The binder covers an exposed β-strand of the target, the helix beside it and a few neighbouring loops. The target is the dihydrolipoyllysine-residue acyltransferase component of the branched-chain alpha-ketoacid dehydrogenase complex from Actinomycetota, possibly just one domain of it.

Target sequence: MLTLRLLVIALTHHRVLNSSWVETADGPRVHCHHGVHLGVAVAAPRGLLVPVVTDAHTKTTRELAACVDRLIRDAHAGTLTPADLRGSTFTVSNFGALGVDEGVPVINPPEAAIVGIGSLKPRPVVVDDAVVIRPQMTLTCAFDHRVADGAQVAGFLGELRGLIESPETALLDL

Starting minibinder, 77 residues: MARFKLPPGTQVIIQLTFWYDPEKGVWKLKLTITAIDDDGDEHTVESDPVEADKYEVVVEFYPDGTVVIEVRPRRHH

Predicted complex (target, then binder):
């Protein structure tokens, strides 16, 4: 849950990622949302669901944890309401919690971006021409290049990594 | 520094991979950019691994579609 709070903090610093591509009568538009409504991908018995934590940007780590725990329980029990499944502005997928290896997350239209968060796991890496096992983590963001540029996405991922490695800095911003 | 042109298309994938190196007591990171062109072909470029505390990986996108990945020392630590 701390990782989700850090994600929300990083999104507020990179607001273009919290946008949607909207088709209108006058052509396409980019809608940059004022608040973060965080879709959390959940593998449930009947398939993939994306329940939404409304106003995630206003919540503490404890409040986020409580919201996510309820949404996950309700997803598995089949008791999510239609309101729980609407209004997301950005989606996160936690591959580690699902027991799945790394993957490329798929954008949840009309949202502009999605992040996949890998787990910290021992993996083979090359160090000085030798293969060694190190704890490794991967953050993956798929995004709509019409809405965001890659410099903003790279900055977002770099900030998120920095917050994950040094959570005391994030507490000063909470 | 790596350089390529971003092909026409709307989907880009950026991955930031990081791991701990206990011999030096530091985190290492690298950044990978994948673009998918209109034919569905993937184009990938990757930075060299760098020490996360000392360096940052900066990505620049230019109006002509050029993408540059650079490694720069961190300024305020």
């Amino acid at each position: 849950m701390l990782t989700l709070r850090l994600l929300v903090i990083a999104l507020t610093h990179h607001r273009v990622l919290n946008s949607s591509w909207v088709e209108t009568a006058d052509g396409p538009r980019v809608h940059c949302h004022h608040g973060v409504h965080l879709g959390v991908a959940v593998a449930a018995p009947r398939g993939l669901l994306v329940p939404v934590v409304t106003d995630a940007h206003t919540k503490t780590t404890r409040e986020l944890a409580a919201c996510v725990d309820r949404l996950i329980r309700d997803a598995h029990a089949g008791t999510l309401t239609p309101a729980d499944l609407r209004g997301s502005t950005f989606t996160v997928s936690n591959f580690g919690a699902l027991g799945v290896d790394e993957g490329v997350p798929v954008i949840n239209p009309p949202e502009a971006a999605i992040v996949g968060i890998g787990s910290l796991k021992p993996r083979p890496v090359v160090v000085d021409d030798a293969v060694v096992i190190r704890p490794q983590m991967t953050l993956t963001c798929a995004f709509d290049h019409r809405v965001a540029d890659g410099a903003q996405v790279a900055g977002f991922l770099g900030e998120l990594r920095g917050l994950i490695e040094s959570p005391e800095t994030a507490l000063l911003d909470l | 520094m790596a350089r390529f042109k971003l092909p026409p298309g709307t989907q880009v994938i950026i991955q930031l991979t990081f791991w701990y190196d206990p011999e030096k007591g530091v985190w290492k990171l690298k950044l990978t950019i994948t673009a998918i062109d209109d034919d569905g072909d993937e184009h990938t470029v990757e930075s060299d691994p760098v020490e996360a505390d000392k360096y940052e990986v900066v990505v620049e996108f230019y109006p002509d579609g050029t993408v540059v990945i650079e490694v720069r020392p961190r300024r305020h630590h």

The binder's first strand pairs with the target's strand, backbone to backbone. Every residue numbered above 100 belongs to the target, and all others to the binder. Each mutant is made from the best design so far, called the baseline, and compared with it. All structures and binding outcomes here are computed predictions, and none has been measured.

The first mutant combines p.Ile13Leu, p.Ile14Phe, p.Leu29Gln and p.Val59Ile. Ile13 rests on Val104 and Ala142, Ile14 on Phe143, Gly150, Val153 and Leu157, Leu29 on Arg161, and Val59 on Ala154. The set is expected to reduce affinity. Leu13 adds Thr140 and Gln29 hydrogen-bonds to Arg161, but Phe14 trades Leu157 for Ala154, and Ile59 only grazes the helix. The larger side chains may fit poorly there.

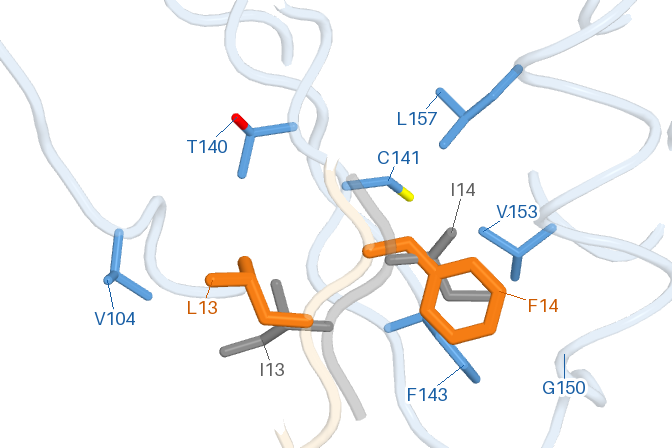
Replacements p.Ile14Phe and p.Ile13Leu near target Phe143, Leu157 and Val104, with old side chains gray, new ones orange and target residues blue. These views use one predicted model apiece and draw its polar contacts as dashes; only those that persist from model to model count as bonds in the text.

Next come p.Val12Ala, p.Ile14Gln, p.Gln15Arg and p.Leu29Gln. Val12 touches Phe143 and His145, Ile14 and Leu29 face the helix, and Gln15 hydrogen-bonds to Thr140. Affinity is expected to stay about the same, so the baseline stands. Gln14 hydrogen-bonds to the backbone of Gly150 and Ala154, and Gln29 to Arg161, while Ala12 leaves His145 and Arg15 shifts to Thr138. Gains and losses may cancel.

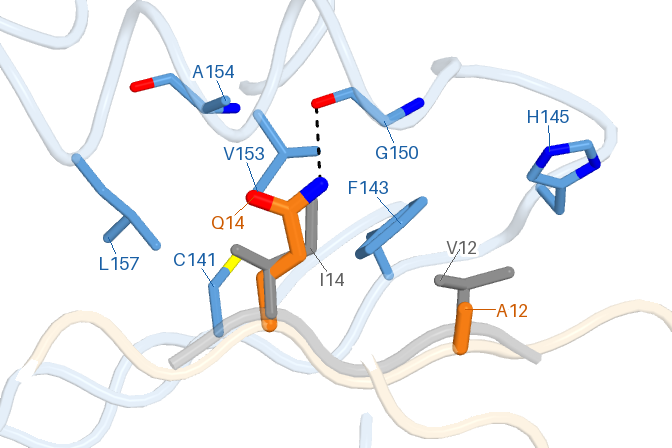
Replacements p.Ile14Gln and p.Val12Ala beside target Phe143, His145, Gly150 and Ala154.

Another mutant joins p.Val12Ala and p.Leu29Gln with p.Ala35Arg. Val12 and Leu29 sit as before, and Ala35, on the second strand, has no stable target contact. This is expected to enhance affinity, and all three replacements enter the baseline. Ala12 keeps its hold on Phe143, and Arg35 stays off the target. Gln29 hydrogen-bonds to Arg161, which also gains packing from Ala52 and a salt bridge from Asp53. Polar partners plausibly suit that arginine, though no replacement can take sole credit.

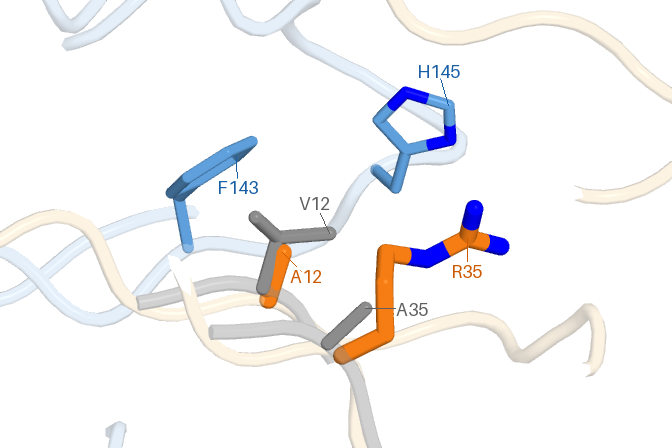
Replacements p.Val12Ala and p.Ala35Arg, with target Phe143 and His145.

Now p.Ala12Ile, p.Ile13Tyr, p.Gln15His and p.Phe61Lys arrive together. Ala12 meets Phe143, Ile13 meets Val104 and Ala142, Gln15 bonds to Thr140, and Phe61 covers Phe143, His145 and Gly150. The combination is expected to reduce affinity sharply. No reliable binding arrangement emerges, so new contacts cannot be read. Crowding the strand while swapping an aromatic ring for a charge is a possible cause.

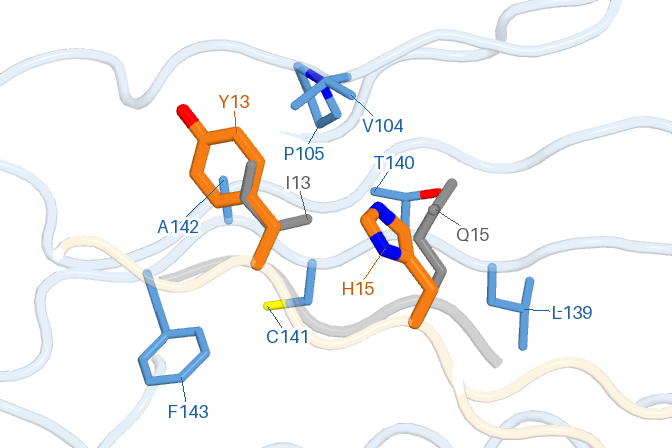
Replacements p.Gln15His and p.Ile13Tyr, laid onto the earlier design's pose near target Val104, Thr140 and Ala142.

The mutant with p.Ile14Val, p.Phe18Asn and p.Trp19Phe alters only the first strand. Ile14 sits between Phe143 and the helix, Phe18 against Met137, Leu139, Arg161 and Glu165, and Trp19 on Arg134 and Gln136. These replacements are expected to reduce affinity. Val14 and Phe19 keep most of their predecessors' neighbours. Asn18 hydrogen-bonds to Arg161 but no longer packs against Met137 or Leu139, probably leaving that greasy patch poorly covered.

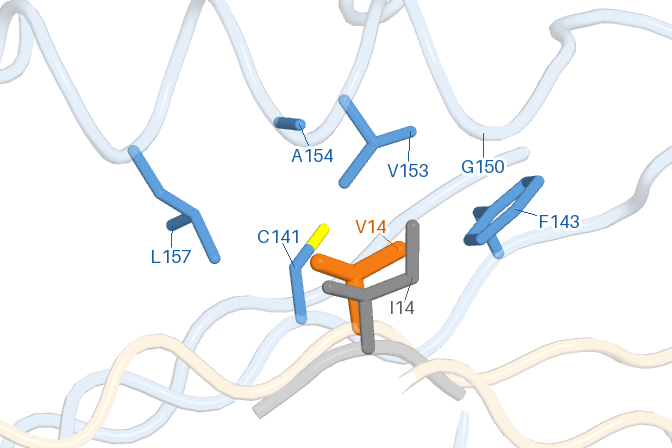
Replacement p.Ile14Val among target Phe143, Val153, Ala154 and Leu157.

Consider p.Thr10Tyr, p.Ile14Tyr, p.Thr17Val and p.Asp21Trp. Thr10 lies along His145 and Arg146, Ile14 reaches Leu157, Thr17 hydrogen-bonds to Thr138, and Asp21 brushes Arg134. A large reduction in affinity is expected. Tyr10 preserves the old contacts and Trp21 finds Val127, but Val17 has no hydroxyl to offer Thr138. Tyr14 misses Leu157, as phenylalanine did, and Val59 loses a backbone bond to Ala151, suggesting that the ring disturbs the fit against the helix.

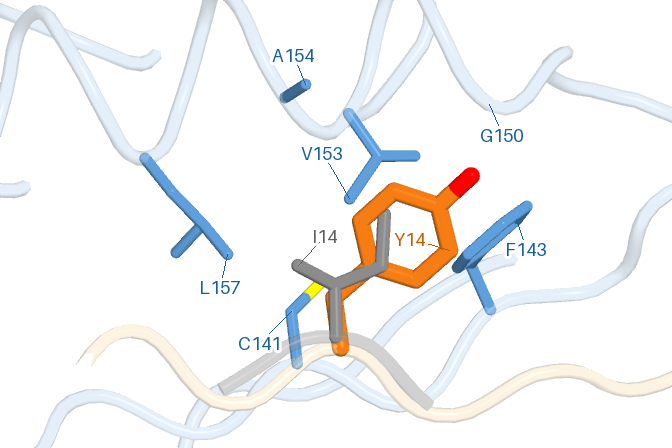
Replacement p.Ile14Tyr beside target Phe143, Gly150, Val153 and Leu157.

The next set is p.Gln15Arg, p.Pro49Val, p.Ala52Ser and p.Tyr62Glu. Gln15 bonds to Thr140 and Ala52 leans on Arg161, while Pro49 and Tyr62 make no lasting contact. The mutant is expected to enhance affinity and becomes the baseline with all four replacements. Arg15 hydrogen-bonds to Thr140 and the backbone of Gly103, and packs against Thr138. Ser52 bonds to Glu165, and Asp21 forms a salt bridge with Arg134. These gains may outweigh the bonds that Gln29 and Asp53 no longer make to Arg161.

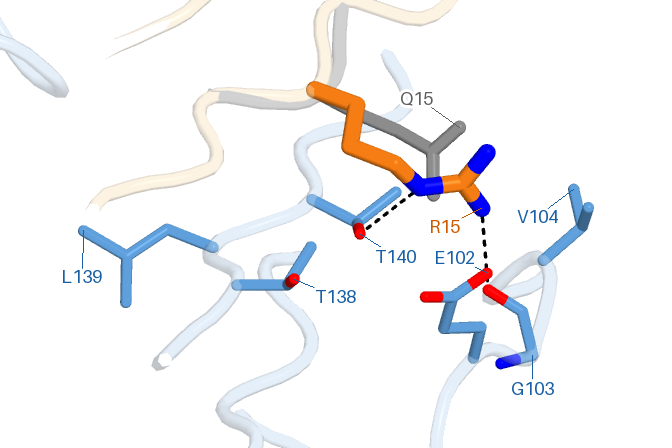
Replacement p.Gln15Arg near target Gly103, Thr138 and Thr140.

With p.Lys5Gln, p.Ala12Val, p.Ile14Glu and p.Gln29Glu, the binder becomes more acidic. Lys5 has no steady partner, Ala12 and Ile14 pair with Phe143 and Cys141 respectively, and Gln29 rests on Arg161. The change is expected to reduce affinity. The binder docks differently: Glu14 now pairs with Phe143, Val12 touches only His145, and Glu29 leaves the target. The cost of burying a charge at position 14 could explain the slip.

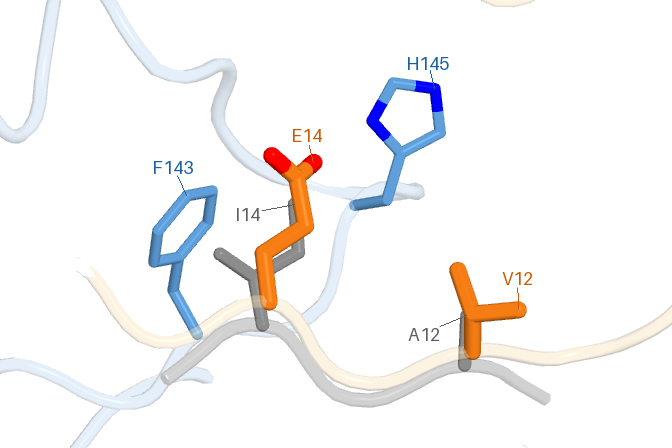
Replacements p.Ile14Glu and p.Ala12Val by target Phe143 and His145, with the old binder laid onto the new pose.

Then come p.Gln11Ile, p.Ala12Met, p.Glu23Arg and p.Val59Phe. Gln11 touches Ile107, Ala12 touches Phe143, Glu23 skims Arg134, and Val59 sits on Gly150 and Ala154. Together they are expected to reduce affinity. Met12 reaches His145, but Ile11 and Phe59 make only glancing contact, and Phe61 comes off Phe143. Arg23 also puts a positive charge near Arg134, so both repulsion and poorer packing may contribute.

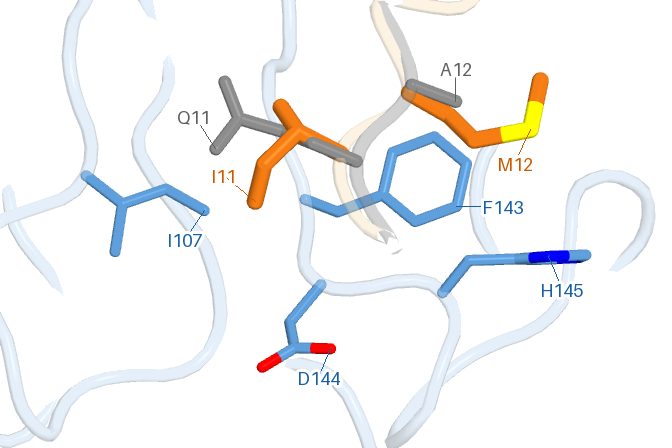
Replacements p.Ala12Met and p.Gln11Ile near target Ile107, Phe143 and His145.

Three hydrophobic residues change in p.Leu16Tyr, p.Phe18Tyr and p.Val59His. Leu16 lies against Leu157 and Arg161, Phe18 spans Met137, Leu139, Arg161, Ile164 and Glu165, and Val59 meets Gly150 and Ala154. Affinity is expected to be greatly reduced. The model finds no dependable placement for this binder. Each new side chain is larger and more polar, which may be too much for these snug sites.

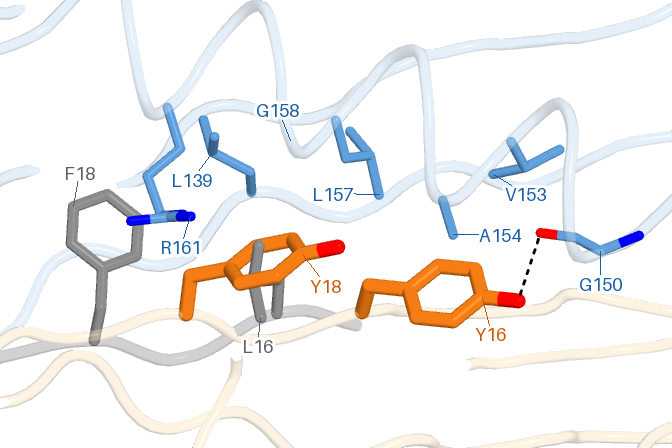
Replacements p.Phe18Tyr and p.Leu16Tyr by target Leu139, Leu157 and Arg161.

Another combination is p.Ile14Thr, p.Glu23Leu and p.Arg74Glu. Ile14 fills the space between Phe143 and the helix, Glu23 brushes Arg134, and Arg74 sits near the similarly charged Arg161. It is expected to reduce affinity substantially, even with that repulsion gone. Leu23 still skims Arg134, and Glu74 finds no partner. Thr14 packs only against Val153 and Leu157, and Phe61 also lets go of Phe143, so the site is probably underfilled.

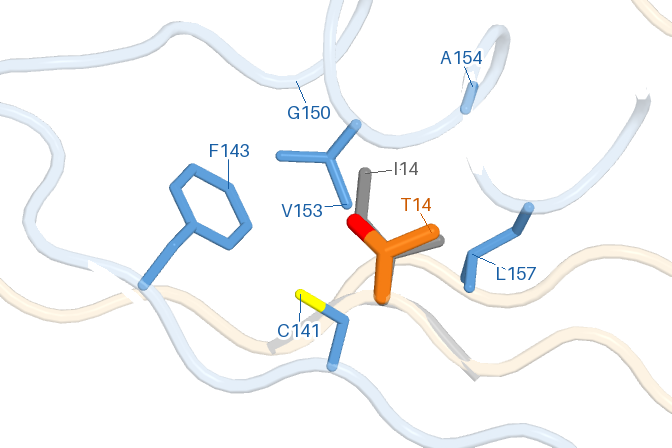
Replacement p.Ile14Thr among target Phe143, Val153 and Leu157.

Both ends of the interface change with p.Ala12Lys, p.Tyr20Asn, p.Pro22Arg and p.Phe61Trp. Ala12 and Phe61 share Phe143, Tyr20 makes a backbone bond to Pro135, and Pro22 rests on Arg134. A steep reduction in affinity is expected. Asn20 keeps the backbone bond, but Arg22 hardly reaches Arg134. Lys12 extends to His145, while Trp61 gives up Phe143 and touches Asp149. Two enlarged side chains may be competing for one corner.

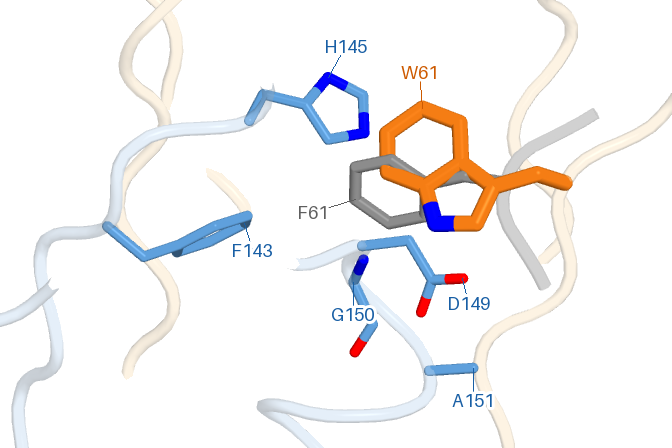
Replacement p.Phe61Trp near target Phe143, His145, Asp149 and Gly150.

The following mutant carries p.Tyr20Leu, p.Trp27Phe, p.Lys28Arg and p.Gln29Arg. Tyr20 pairs with Pro135, Trp27 lies on Leu120 and Glu165, Lys28 grazes Val127, and Gln29 touches Arg161. It is expected to reduce affinity markedly. Leu20 picks up Glu165, but Phe27 and Arg28 lose contact with the target. Arg29 forms a salt bridge with Glu165 while crowding the positive Arg161. That mixed bargain probably cannot repay the lost tryptophan packing.

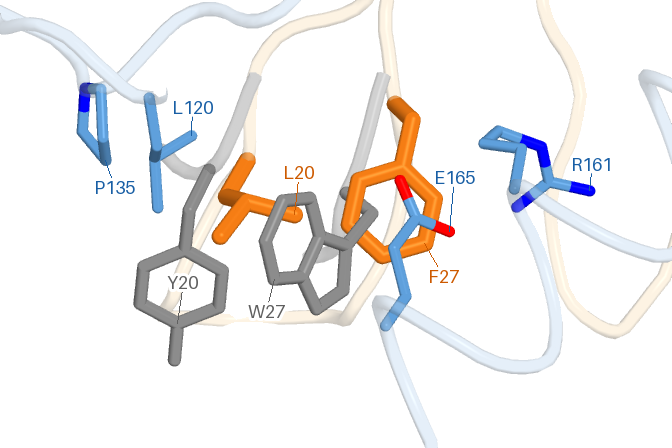
Replacements p.Tyr20Leu and p.Trp27Phe near target Leu120, Pro135 and Glu165.

Next are p.Thr10Ser, p.Gln11Leu and p.Ile14Gln. Thr10 meets His145 and Arg146, Gln11 meets Ile107, and Ile14 meets Phe143 and the helix. This trio is expected to reduce affinity. Ser10 keeps the old contacts, and Gln14 again bonds to the backbone of Gly150 and Ala154. Leu11, however, only brushes Ile107, and Phe61 slips off Phe143. Looser packing may be responsible, but the cause is not isolated.

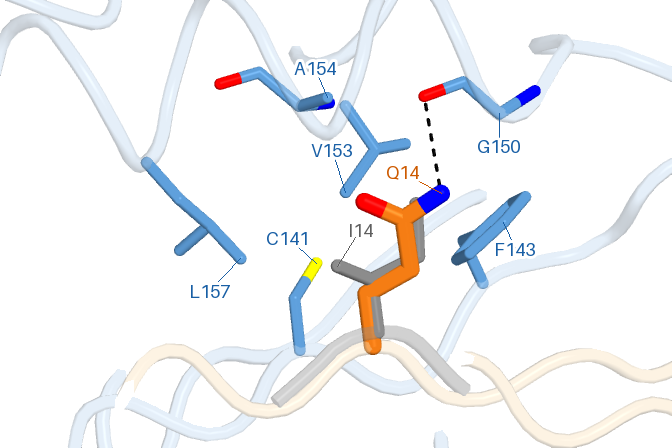
Replacement p.Ile14Gln beside target Phe143, Gly150 and Ala154.

Now take p.Arg15Met, p.Trp27Tyr, p.Ser52Leu and p.Arg74Gln. Arg15 bonds to Gly103 and Thr140, Trp27 covers Leu120 and Glu165, Ser52 bonds to Glu165, and Arg74 lies near Arg161. Reduced affinity is the expected result. Met15 packs on Thr138 and Thr140, and Leu52 on Arg161, but neither side chain can replace the lost hydrogen bonds. Gln74 makes no steady contact. Tyr27 misses Leu120, again suggesting that this position needs tryptophan's reach.

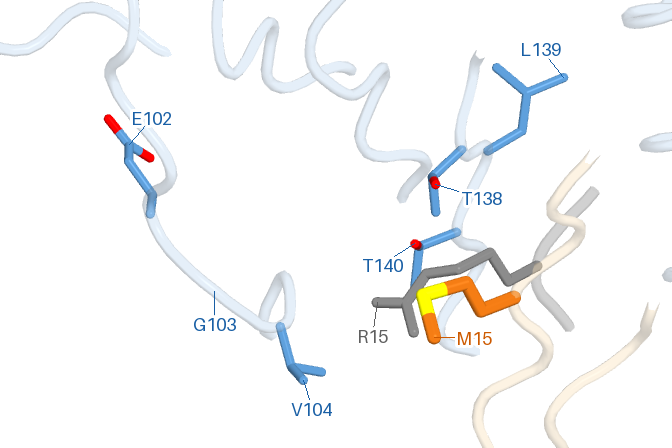
Replacement p.Arg15Met near target Gly103, Thr138 and Thr140.

A further mutant combines p.Thr10Ile, p.Ile13Pro, p.Phe18Val and p.Glu23Arg. Thr10 pairs with His145, Ile13 touches Val104 and Ala142, Phe18 bridges the target's strand and helix, and Glu23 skims Arg134. It is expected to reduce affinity heavily. Ile10 and Arg23 lose the target, and Val18 packs only against Met137 and Arg161. Pro13 keeps its neighbours, but Ala12 no longer pairs with Phe143. Proline suits β-strands poorly and may unzip this end.

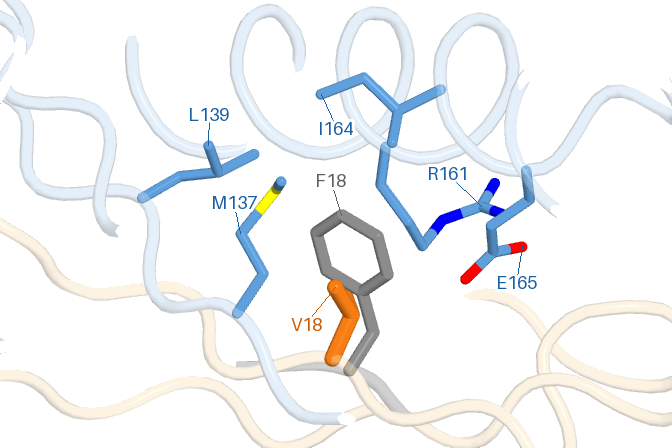
Replacement p.Phe18Val among target Met137, Leu139, Arg161 and Ile164.

Then p.Phe4Asn, p.Ile14Gln, p.Ile33Val and p.Asp48Pro are tried together. Only Ile14 has steady target contacts, with Cys141, Phe143 and the helix. The mutant is expected to enhance affinity, and all four replacements are kept. Gln14 gives up Leu157 but hydrogen-bonds to the backbone of Gly150 and Ala154. Asn4 grazes Pro109, Val33 and Pro48 stay off the target, and Leu6 and Pro7 settle onto Asp144 and Arg146. Earlier Gln14 mutants made the same bonds without a predicted gain, so the benefit may depend on the accompanying changes.

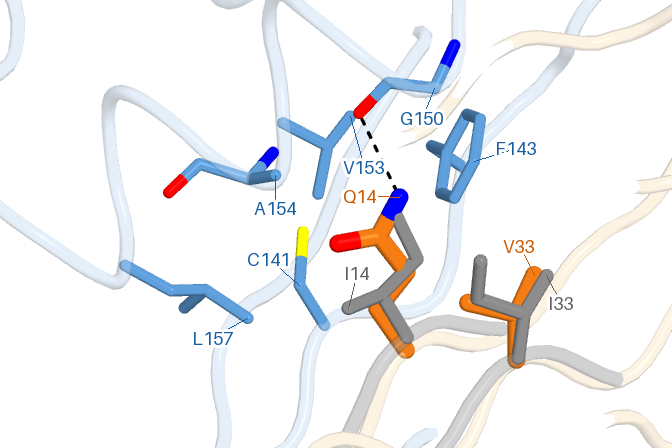
Replacements p.Ile14Gln and p.Ile33Val, with target Phe143, Gly150 and Ala154.

This mutant is the best design overall. Its interface is modelled with confidence, and it is expected to have greatly enhanced affinity over the starting binder.

Final sequence: MARNKLPPGTQAIQRLTFWYDPEKGVWKQKLTVTRIDDDGDEHTVESPVVESDKYEVVVEFEPDGTVVIEVRPRRHH

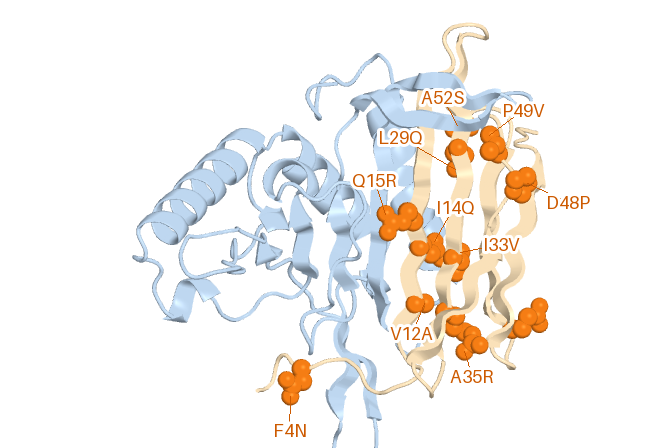
The whole final complex, with the target pale blue, the binder pale orange and side chains that differ from the start as orange spheres.

The predictions favor a binder whose residues 10 to 20 pair along the target from His145 back to Pro135. Since replacements always come in groups, the side-chain preferences are inferences. Hydrophobic packing comes from Ile13 on Val104 and Ala142, Leu16 on Leu157, Phe18 on Met137 and Leu139, Trp27 on Leu120, and Phe61 on Phe143, with Trp19 lying across Arg134 and Gln136. Compact residues seem to suit positions 12 and 59. Position 14 accepts isoleucine or, in the right company, a glutamine that bonds to the helix backbone.

The polar surface appears to want hydrogen-bonding partners: Arg15 for Thr140, Thr17 for Thr138 and Ser52 for Glu165, along with an acidic residue near Arg134. The predictions weigh against mutants with proline in the pairing strand, rings, acids or shorter side chains at position 14, smaller residues at 18 or 27, extra bulk at 12, 59 or 61, and new positive charge beside Arg134 or Arg161.